Tuning an antibody against a fungal deaminase

The target is 2-iminobutanoate/2-iminopropanoate deaminase from Hypocreales: MASRTPVFTKDAPAPMGGLLSQGIVANGFVFTSGAIAQDPTTGQVIDGDIEEHTHRCIKNLGAILEAAGSSLNDVIEVTIYMASSEKFARMNEVYKIYWGDVKPARTTVFMSELPPKTLLEMKCVGLVTR

The starting binder is an antibody Fv: VH: QVQLQQSGPELVRPGASVKMSCKASGYTFTDYFIHWVKQRPGQALEWIGMIFPYNGYTTLNQKFRGKATLNVDKSSNTAYMQLSSLTSEDSAVYYCARLGLSEQYWGQGTTLTVSS VL: DIQMTQSPASLSASVGETVTITCRASENILKFVTWYQQKQGKSPQLLVYNSKKLGEGVPSRFSGSGSGTQFSLKINSLQPEDFGGYFCQHDLYATTTFGGGTKLEVK

The two are predicted to dock like this:
Amino acid sequence: MASRTPVFTKDAPAPMGGLLSQGIVANGFVFTSGAIAQDPTTGQVIDGDIEEHTHRCIKNLGAILEAAGSSLNDVIEVTIYMASSEKFARMNEVYKIYWGDVKPARTTVFMSELPPKTLLEMKCVGLVTR
Amino acid sequence: QVQLQQSGPELVRPGASVKMSCKASGYTFTDYFIHWVKQRPGQALEWIGMIFPYNGYTTLNQKFRGKATLNVDKSSNTAYMQLSSLTSEDSAVYYCARLGLSEQYWGQGTTLTVSS
Amino acid sequence: DIQMTQSPASLSASVGETVTITCRASENILKFVTWYQQKQGKSPQLLVYNSKKLGEGVPSRFSGSGSGTQFSLKINSLQPEDFGGYFCQHDLYATTTFGGGTKLEVK
């Protein structure tokens, strides 16, 4: 019988109280919630540009994955939400730093609105390997 | 307080190299790019490039390839720029900066004088 | 490379006047223009980003406008501290360029 195990770590931004988990582990997979470029200690969206936001999102996902017994290297699917397409190429220049020979499957969606100061949001699915 | 403290003025001969520094404090050094900018006396600012302290990833303006080399030392929270094969055209004030959307932090500038 | 053409190169005005500085991009850069103030011997200071948004702590007498290829910085009711240099920058692509600057002097 399958079960669902919530993920929590202080190394990622705190989840919205009572509404969601940072991630859920089920059947050897971890499913993360959407990550934005929040500083995990202050809860504030950082001031950087698309490059810093991309890095911060991936680092926040990485913390959730590690807490679940996964890692960025175990990611199999990434979903990216951006406010617009104008800085997509710049986002990709930072994104590509994090994955080598085996790249996750990926979907990018361009949306009309994201939270204030937010340039992108990311979520992923990873294999639990530990 | 976010601060970028740059090294002092440099007086060098043509053909030499120089290395200037930018020490960061008041924030997590590895989370933000450091930009470098040139300004000749009475002239416009000119973007040299940027470096990501997390992993050393660097983007340079094509104009400065072969001229400028960017590095970081994570243990000392310091970014470095080396300029090679100096000419009088390299005499300028050089800034390092952390360039956010709504907030920016600039170093005080390093004056380089190339004199024969 | 995107060229940023800024005008005027110099401007004389009195305290209390309203001035406008313009910046034209050689190609469509959408809203991605940043405006700076630079006092002589000092590093640049952010005024406006994304064409219209004021930086932290910037007085409301500063305003930015424009999109596409034409952009303006307007300073209402000049104060003594507003005299100095001003310039624009595009940040659509990673390789950014700056306008030639405007020197705002007291008349």

The target site combines a loop, I46 to D49, with a helical face carrying E51, E52, H55, R56 and K59. Alongside lie loop residues E86 and K87 and helical R90, E93, I97 and Y98. Numbering is sequential along each chain, with no antibody scheme applied. Every structure and effect described here is computed rather than measured.

The first mutant combines heavy-chain D31S, Y32F and L101D. Originally, D31 forms salt bridges with target R56 and K59, Y32 rests on target E52, and the L101 backbone hydrogen-bonds to target D47. Predicted binding is far weaker than for the starting design, and no reliable pose emerges. Lost salt bridges and an extra acid near D47 are both plausible causes.

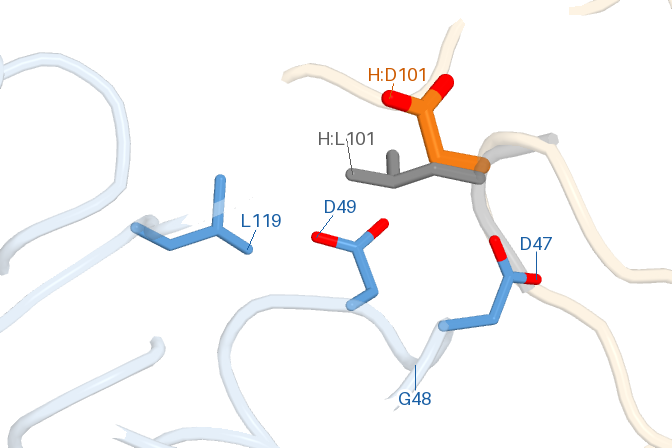
Heavy-chain L101D is laid onto the earlier pose, with the old side chain gray, the new one orange, and target D47, G48, D49 and L119 blue. Throughout, dashed lines are the polar contacts of just the one model drawn; the text follows the consensus of the predictions, so the two can differ.

Heavy-chain S102N changes a CDR-H3 serine that hydrogen-bonds to target D47 through both backbone and side chain. I'd call it a loser for predicted binding. The new pose is uncertain, but the longer amide may fit poorly where a small hydroxyl sits.

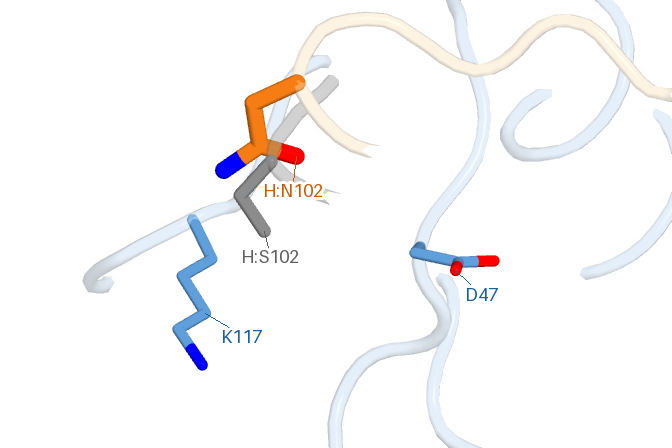
Heavy-chain S102N is shown with target D47 and K117.

Heavy-chain G100I replaces a CDR-H3 glycine that just brushes target D47 and G48. It sharply reduces modelled binding and leaves no trustworthy pose. There is probably too little room for a branched side chain against this loop.

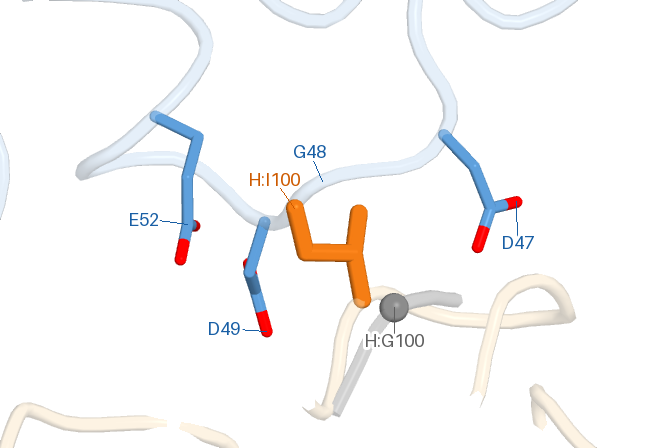
Heavy-chain G100I is laid onto the earlier pose beside target D47, G48, D49 and E52.

Heavy-chain Y32H and light-chain A94W alter residues lying against target E52 and R90, respectively. The pair is predicted to be strongly affinity-reducing. Tryptophan may crowd R90, but without a dependable pose or separate mutants, neither mutation can take the blame.

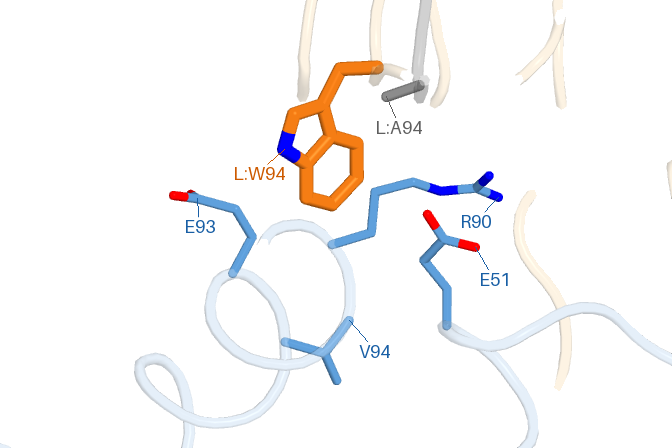
Light-chain A94W is shown with target E51, R90, E93 and V94.

Heavy-chain Y57R swaps a CDR-H2 tyrosine that hydrogen-bonds to target E93 and leans on I97. Predicted affinity goes up, making this the running best. The arginine only grazes target E93 and K96. Attraction to E93 may help, though such light contacts hardly explain the gain.

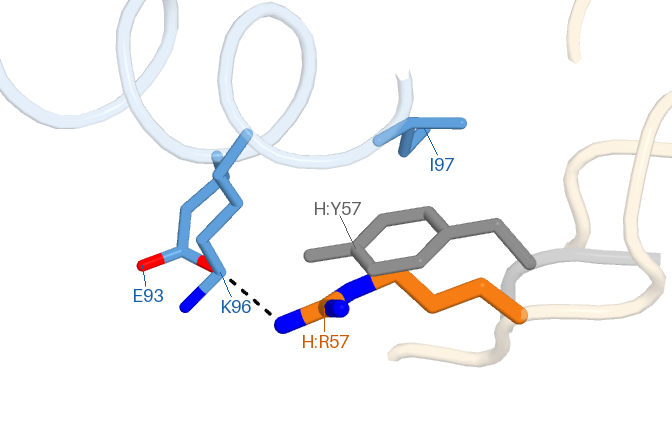
Heavy-chain Y57R is shown with target E93, K96 and I97.

Heavy-chain F33R changes a CDR-H1 residue that sits against target E51 and shares a backbone hydrogen bond with E52. Computed binding is stronger than for the running best, so the mutation stays. Arginine keeps both contacts and adds salt bridges to both glutamates, while heavy-chain Y32 picks up target I46. Pairing with two acids likely outweighs having the positive target R90 nearby.

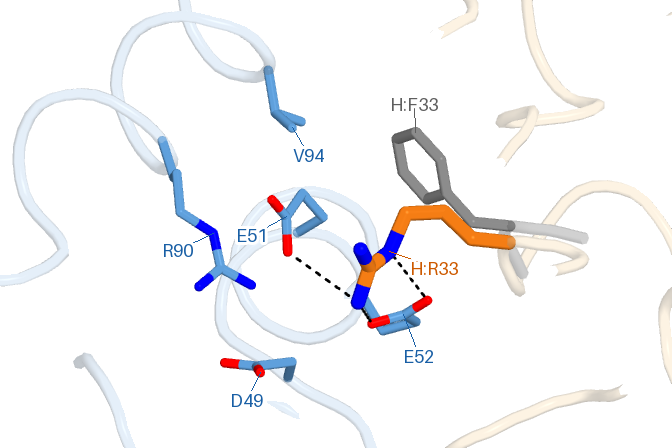
Heavy-chain F33R is shown with target D49, E51, E52 and R90.

Light-chain Y93D alters a CDR-L3 residue whose backbone hydrogen-bonds to target R90. I'd call it neutral for predicted binding, and it is not kept. The bond survives, suggesting that this side chain matters little.

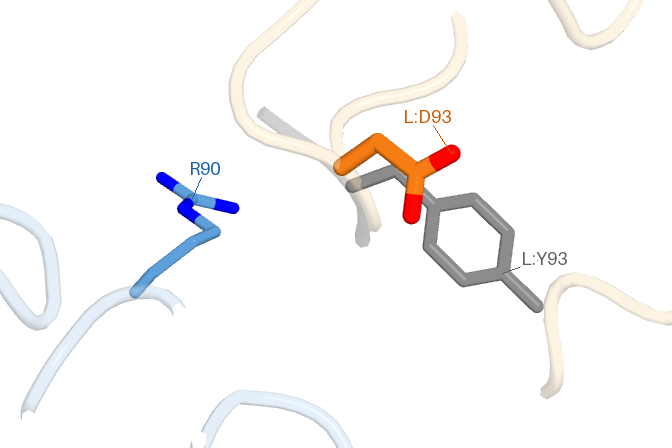
Light-chain Y93D is shown with target R90.

Heavy-chain R33F and S102D come with light-chain L30M. The old residues engage target E51 and E52, D47, and E86, respectively. The combination greatly reduces expected binding. The antibody adopts a different pose, with heavy-chain F33 against target D11, E66 and A67, heavy-chain D102 near target D39, and light-chain M30 on target V94. Removing salt bridges while putting an acid beside D47 probably undermines the original fit.

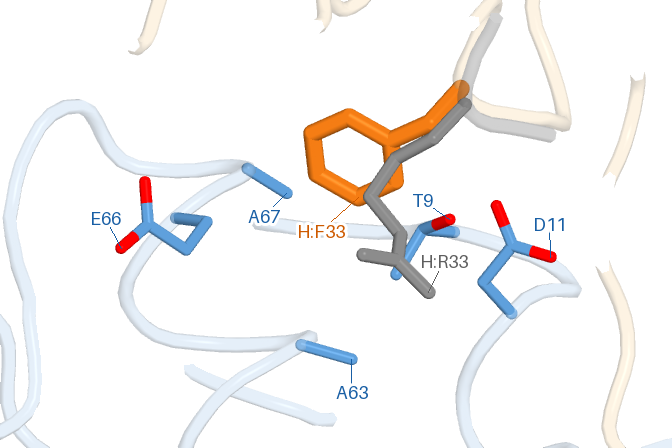
Heavy-chain R33F is shown near target D11, E66 and A67, with the old binder laid onto the new pose.

Heavy-chain D31N makes an amide of the CDR-H1 acid, which now contacts target H55 as well as bridging to R56 and K59. The modelled loss of affinity is large. Asparagine hydrogen-bonds to H55 and K59, but the salt bridges vanish, the pose shifts, and heavy-chain Y32 leaves target I46. Since the two side chains are similar in size, charge looks like the deciding property.

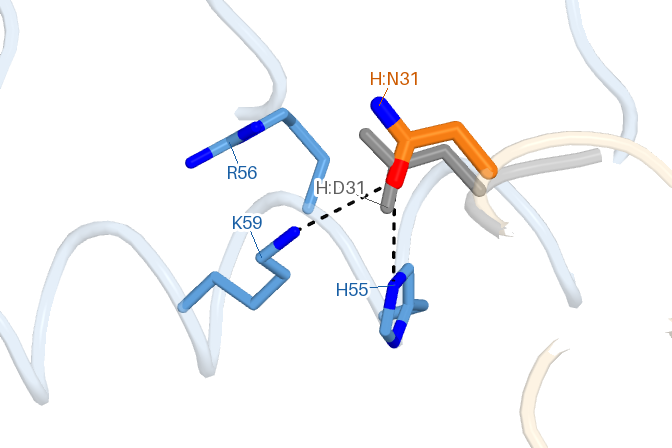
Heavy-chain D31N is shown with target H55, R56 and K59.

Heavy-chain R57Y is paired with light-chain Y93D, at positions touching target E93 and R90, respectively. Predicted affinity stays about the same, and the running best stands. The restored tyrosine lies on target I97, while the aspartate scarcely reaches R90. Arginine's earlier advantage may depend on the surrounding sequence.

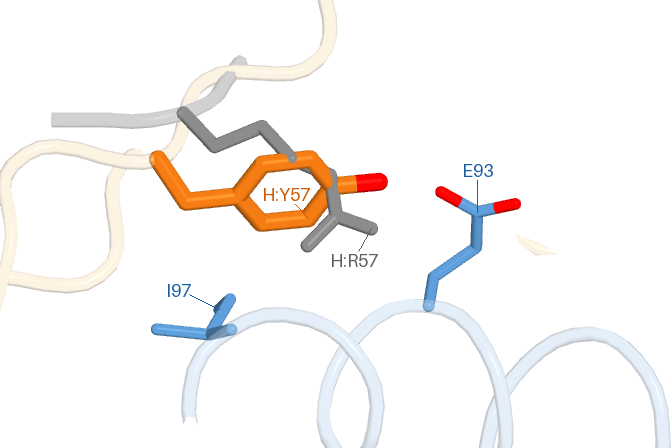
Heavy-chain R57Y is shown with target E93 and I97.

Light-chain F32Y and A94S change a CDR-L1 ring resting on target K87 and a CDR-L3 alanine against target R90. Computed binding is stronger than for the running best, and both carry forward. Tyrosine keeps K87 and adds packing and a hydrogen bond with target E86, while serine stays against R90. That new bond is an appealing explanation, though the two effects are not separated.

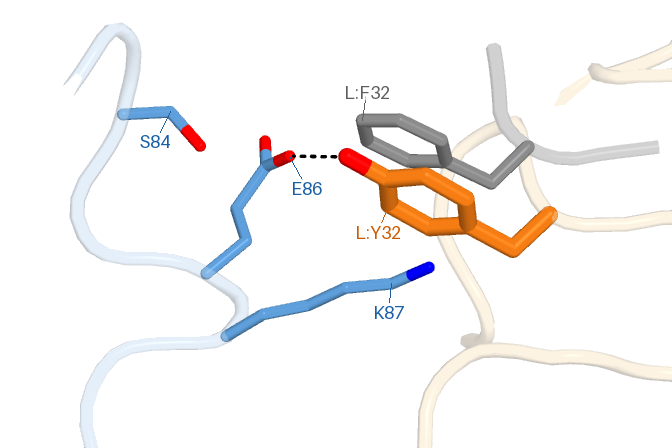
Light-chain F32Y is shown with target S84, E86 and K87.

Light-chain S51A trims a CDR-L2 residue with no consistent target contact. I'd call it neutral in the prediction, and serine stays. Alanine does not engage the target either, which probably explains the indifference.

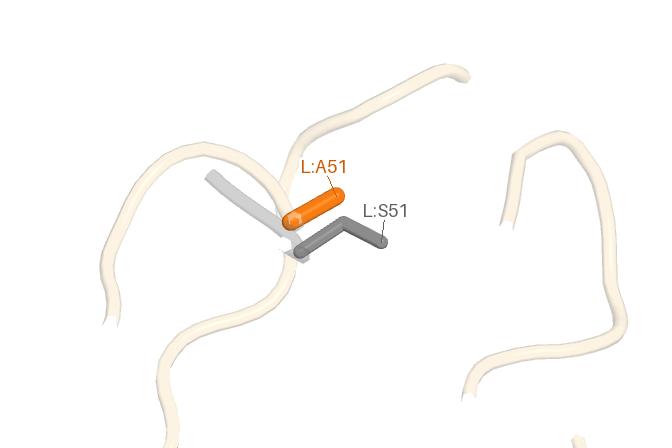
Light-chain S51A is shown with no target residue close enough to draw.

Light-chain L92D and Y93D alter two residues whose backbones hydrogen-bond to target R90, with the leucine also lying against target E86. Together they reduce modelled binding. Both aspartates merely skim R90, and light-chain Y32 loses its contacts with E86. Because Y93D alone is neutral in an earlier design, suspicion falls on L92D, which trades packing for a negative charge near a glutamate.

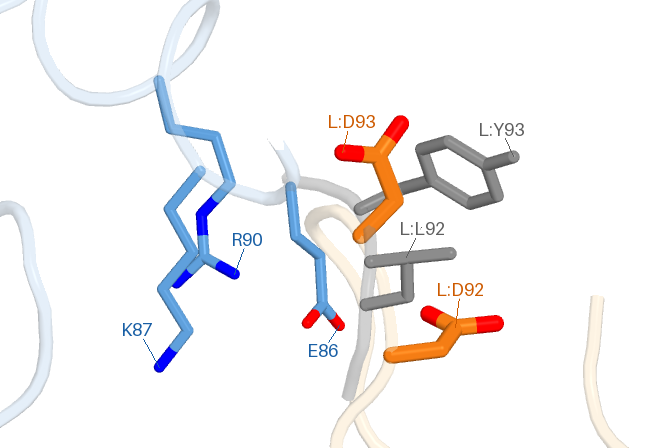
Light-chain L92D and Y93D are shown with target E86, K87 and R90.

Heavy-chain Y32W, R57K and Q104S come next. Beforehand, Y32 touches target I46 and E52, R57 forms a salt bridge with target E93 but sits near the positive K96, and Q104 makes no lasting contact. The trio is predicted to be affinity-enhancing and becomes the running best. Tryptophan adds contacts with target D47 and G48, lysine keeps the bridge without approaching K96, and serine stays clear of the target. Heavy-chain L101 also regains a backbone-to-backbone bond with D47. Better packing, less repulsion or both could be responsible.

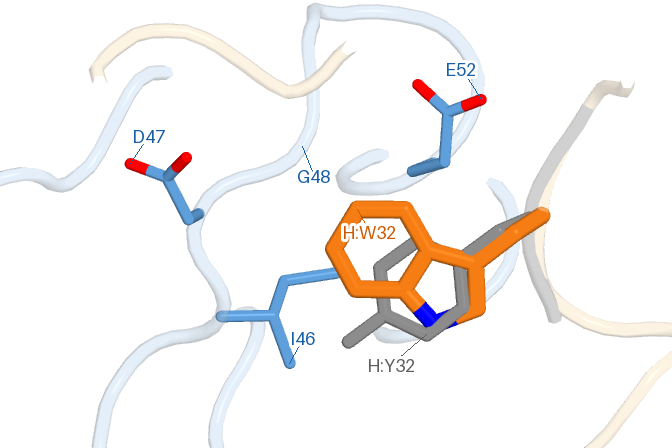
Heavy-chain Y32W is shown with target I46, D47, G48 and E52.

Heavy-chain W32F shrinks the ring that spans target I46, D47, G48 and E52. Predicted affinity holds about level, and tryptophan stays. Phenylalanine touches only I46 and E52, and the regained backbone bond disappears, so those extra loop contacts seem dispensable.

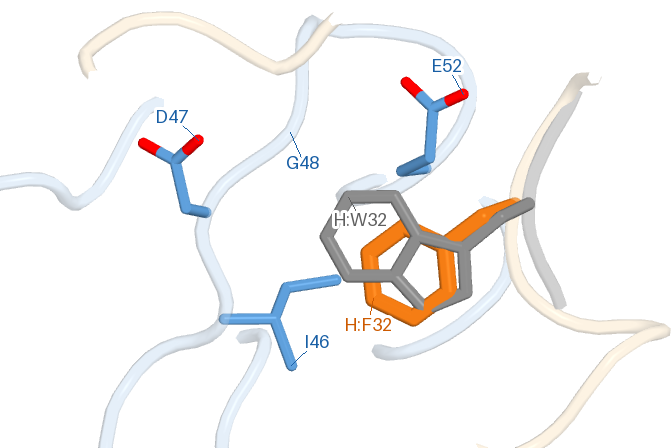
Heavy-chain W32F is shown with target I46, D47, G48 and E52.

Heavy-chain Y54F removes the hydroxyl from a CDR-H2 ring nestled against target H55, I97 and Y98. Computed binding seems level with the running best, which is retained. All three contacts persist, suggesting that the ring does the work.

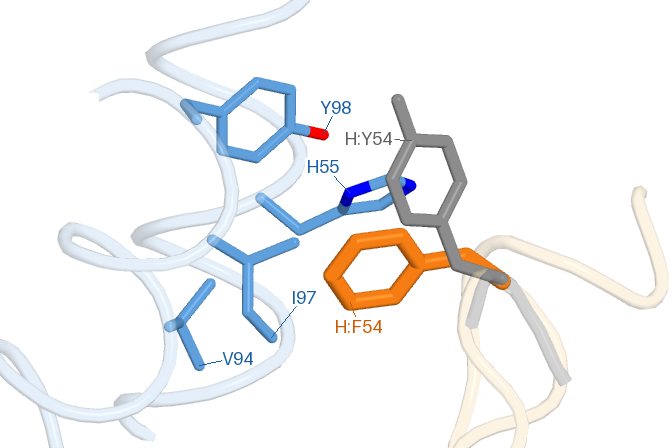
Heavy-chain Y54F is shown with target H55, V94, I97 and Y98.

Heavy-chain D31K and E103Y join light-chain Y32F. The old aspartate engages target H55, R56 and K59, the glutamate meets target D47, and the tyrosine contacts target E86 and K87. I'd call this a big loser for predicted binding, with no reliable pose. Lysine facing two positive residues is a likely cause, consistent with D31N, though the other mutations may contribute.

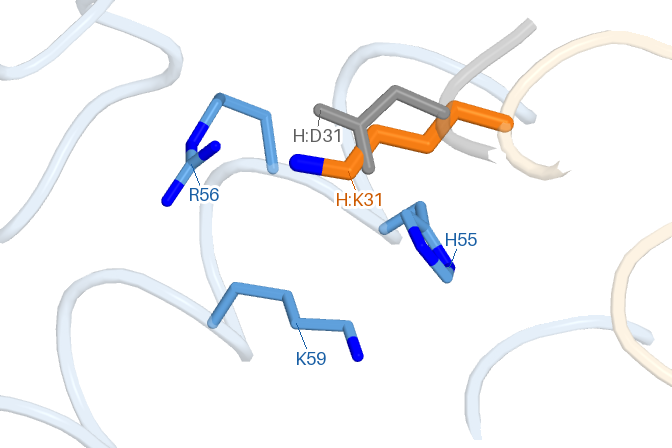
Heavy-chain D31K is shown with target H55, R56 and K59.

The best design overall carries heavy-chain Y32W, F33R, Y57K and Q104S with light-chain F32Y and A94S. It is predicted to bind far better than the start, through a confidently modelled interface.

Its sequence is: VH: QVQLQQSGPELVRPGASVKMSCKASGYTFTDWRIHWVKQRPGQALEWIGMIFPYNGKTTLNQKFRGKATLNVDKSSNTAYMQLSSLTSEDSAVYYCARLGLSESYWGQGTTLTVSS VL: DIQMTQSPASLSASVGETVTITCRASENILKYVTWYQQKQGKSPQLLVYNSKKLGEGVPSRFSGSGSGTQFSLKINSLQPEDFGGYFCQHDLYSTTTFGGGTKLEVK

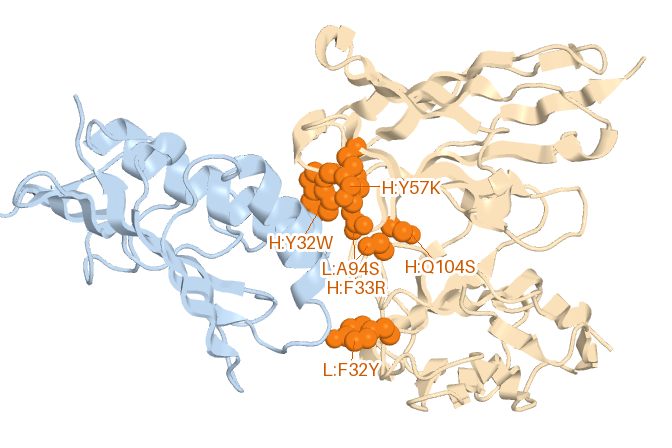
The final complex shows the target in pale blue and the binder in pale orange, with side chains that differ from the start as orange spheres.

Against this target, the predictions favor matched charges in CDR-H1: aspartate at heavy-chain 31 for target R56 and K59, and arginine at heavy-chain 33 for target E51 and E52. Aromatic rings suit heavy-chain 32 and 54, where phenylalanine serves about as well as the final residues. Lysine at heavy-chain 57 pairs with target E93, though the case for charge there is weaker. Around target E86, K87 and R90, the favored light-chain set is tyrosine at 32, leucine at 92 and a small residue at 94.

The predictions also favor leaving heavy-chain 100 to 103 intact against the target's D47 loop, especially the small G100 and S102. They argue against adding bulk there, removing the negative charge at heavy-chain 31 and, less certainly, placing new acids beside target D47 or E86.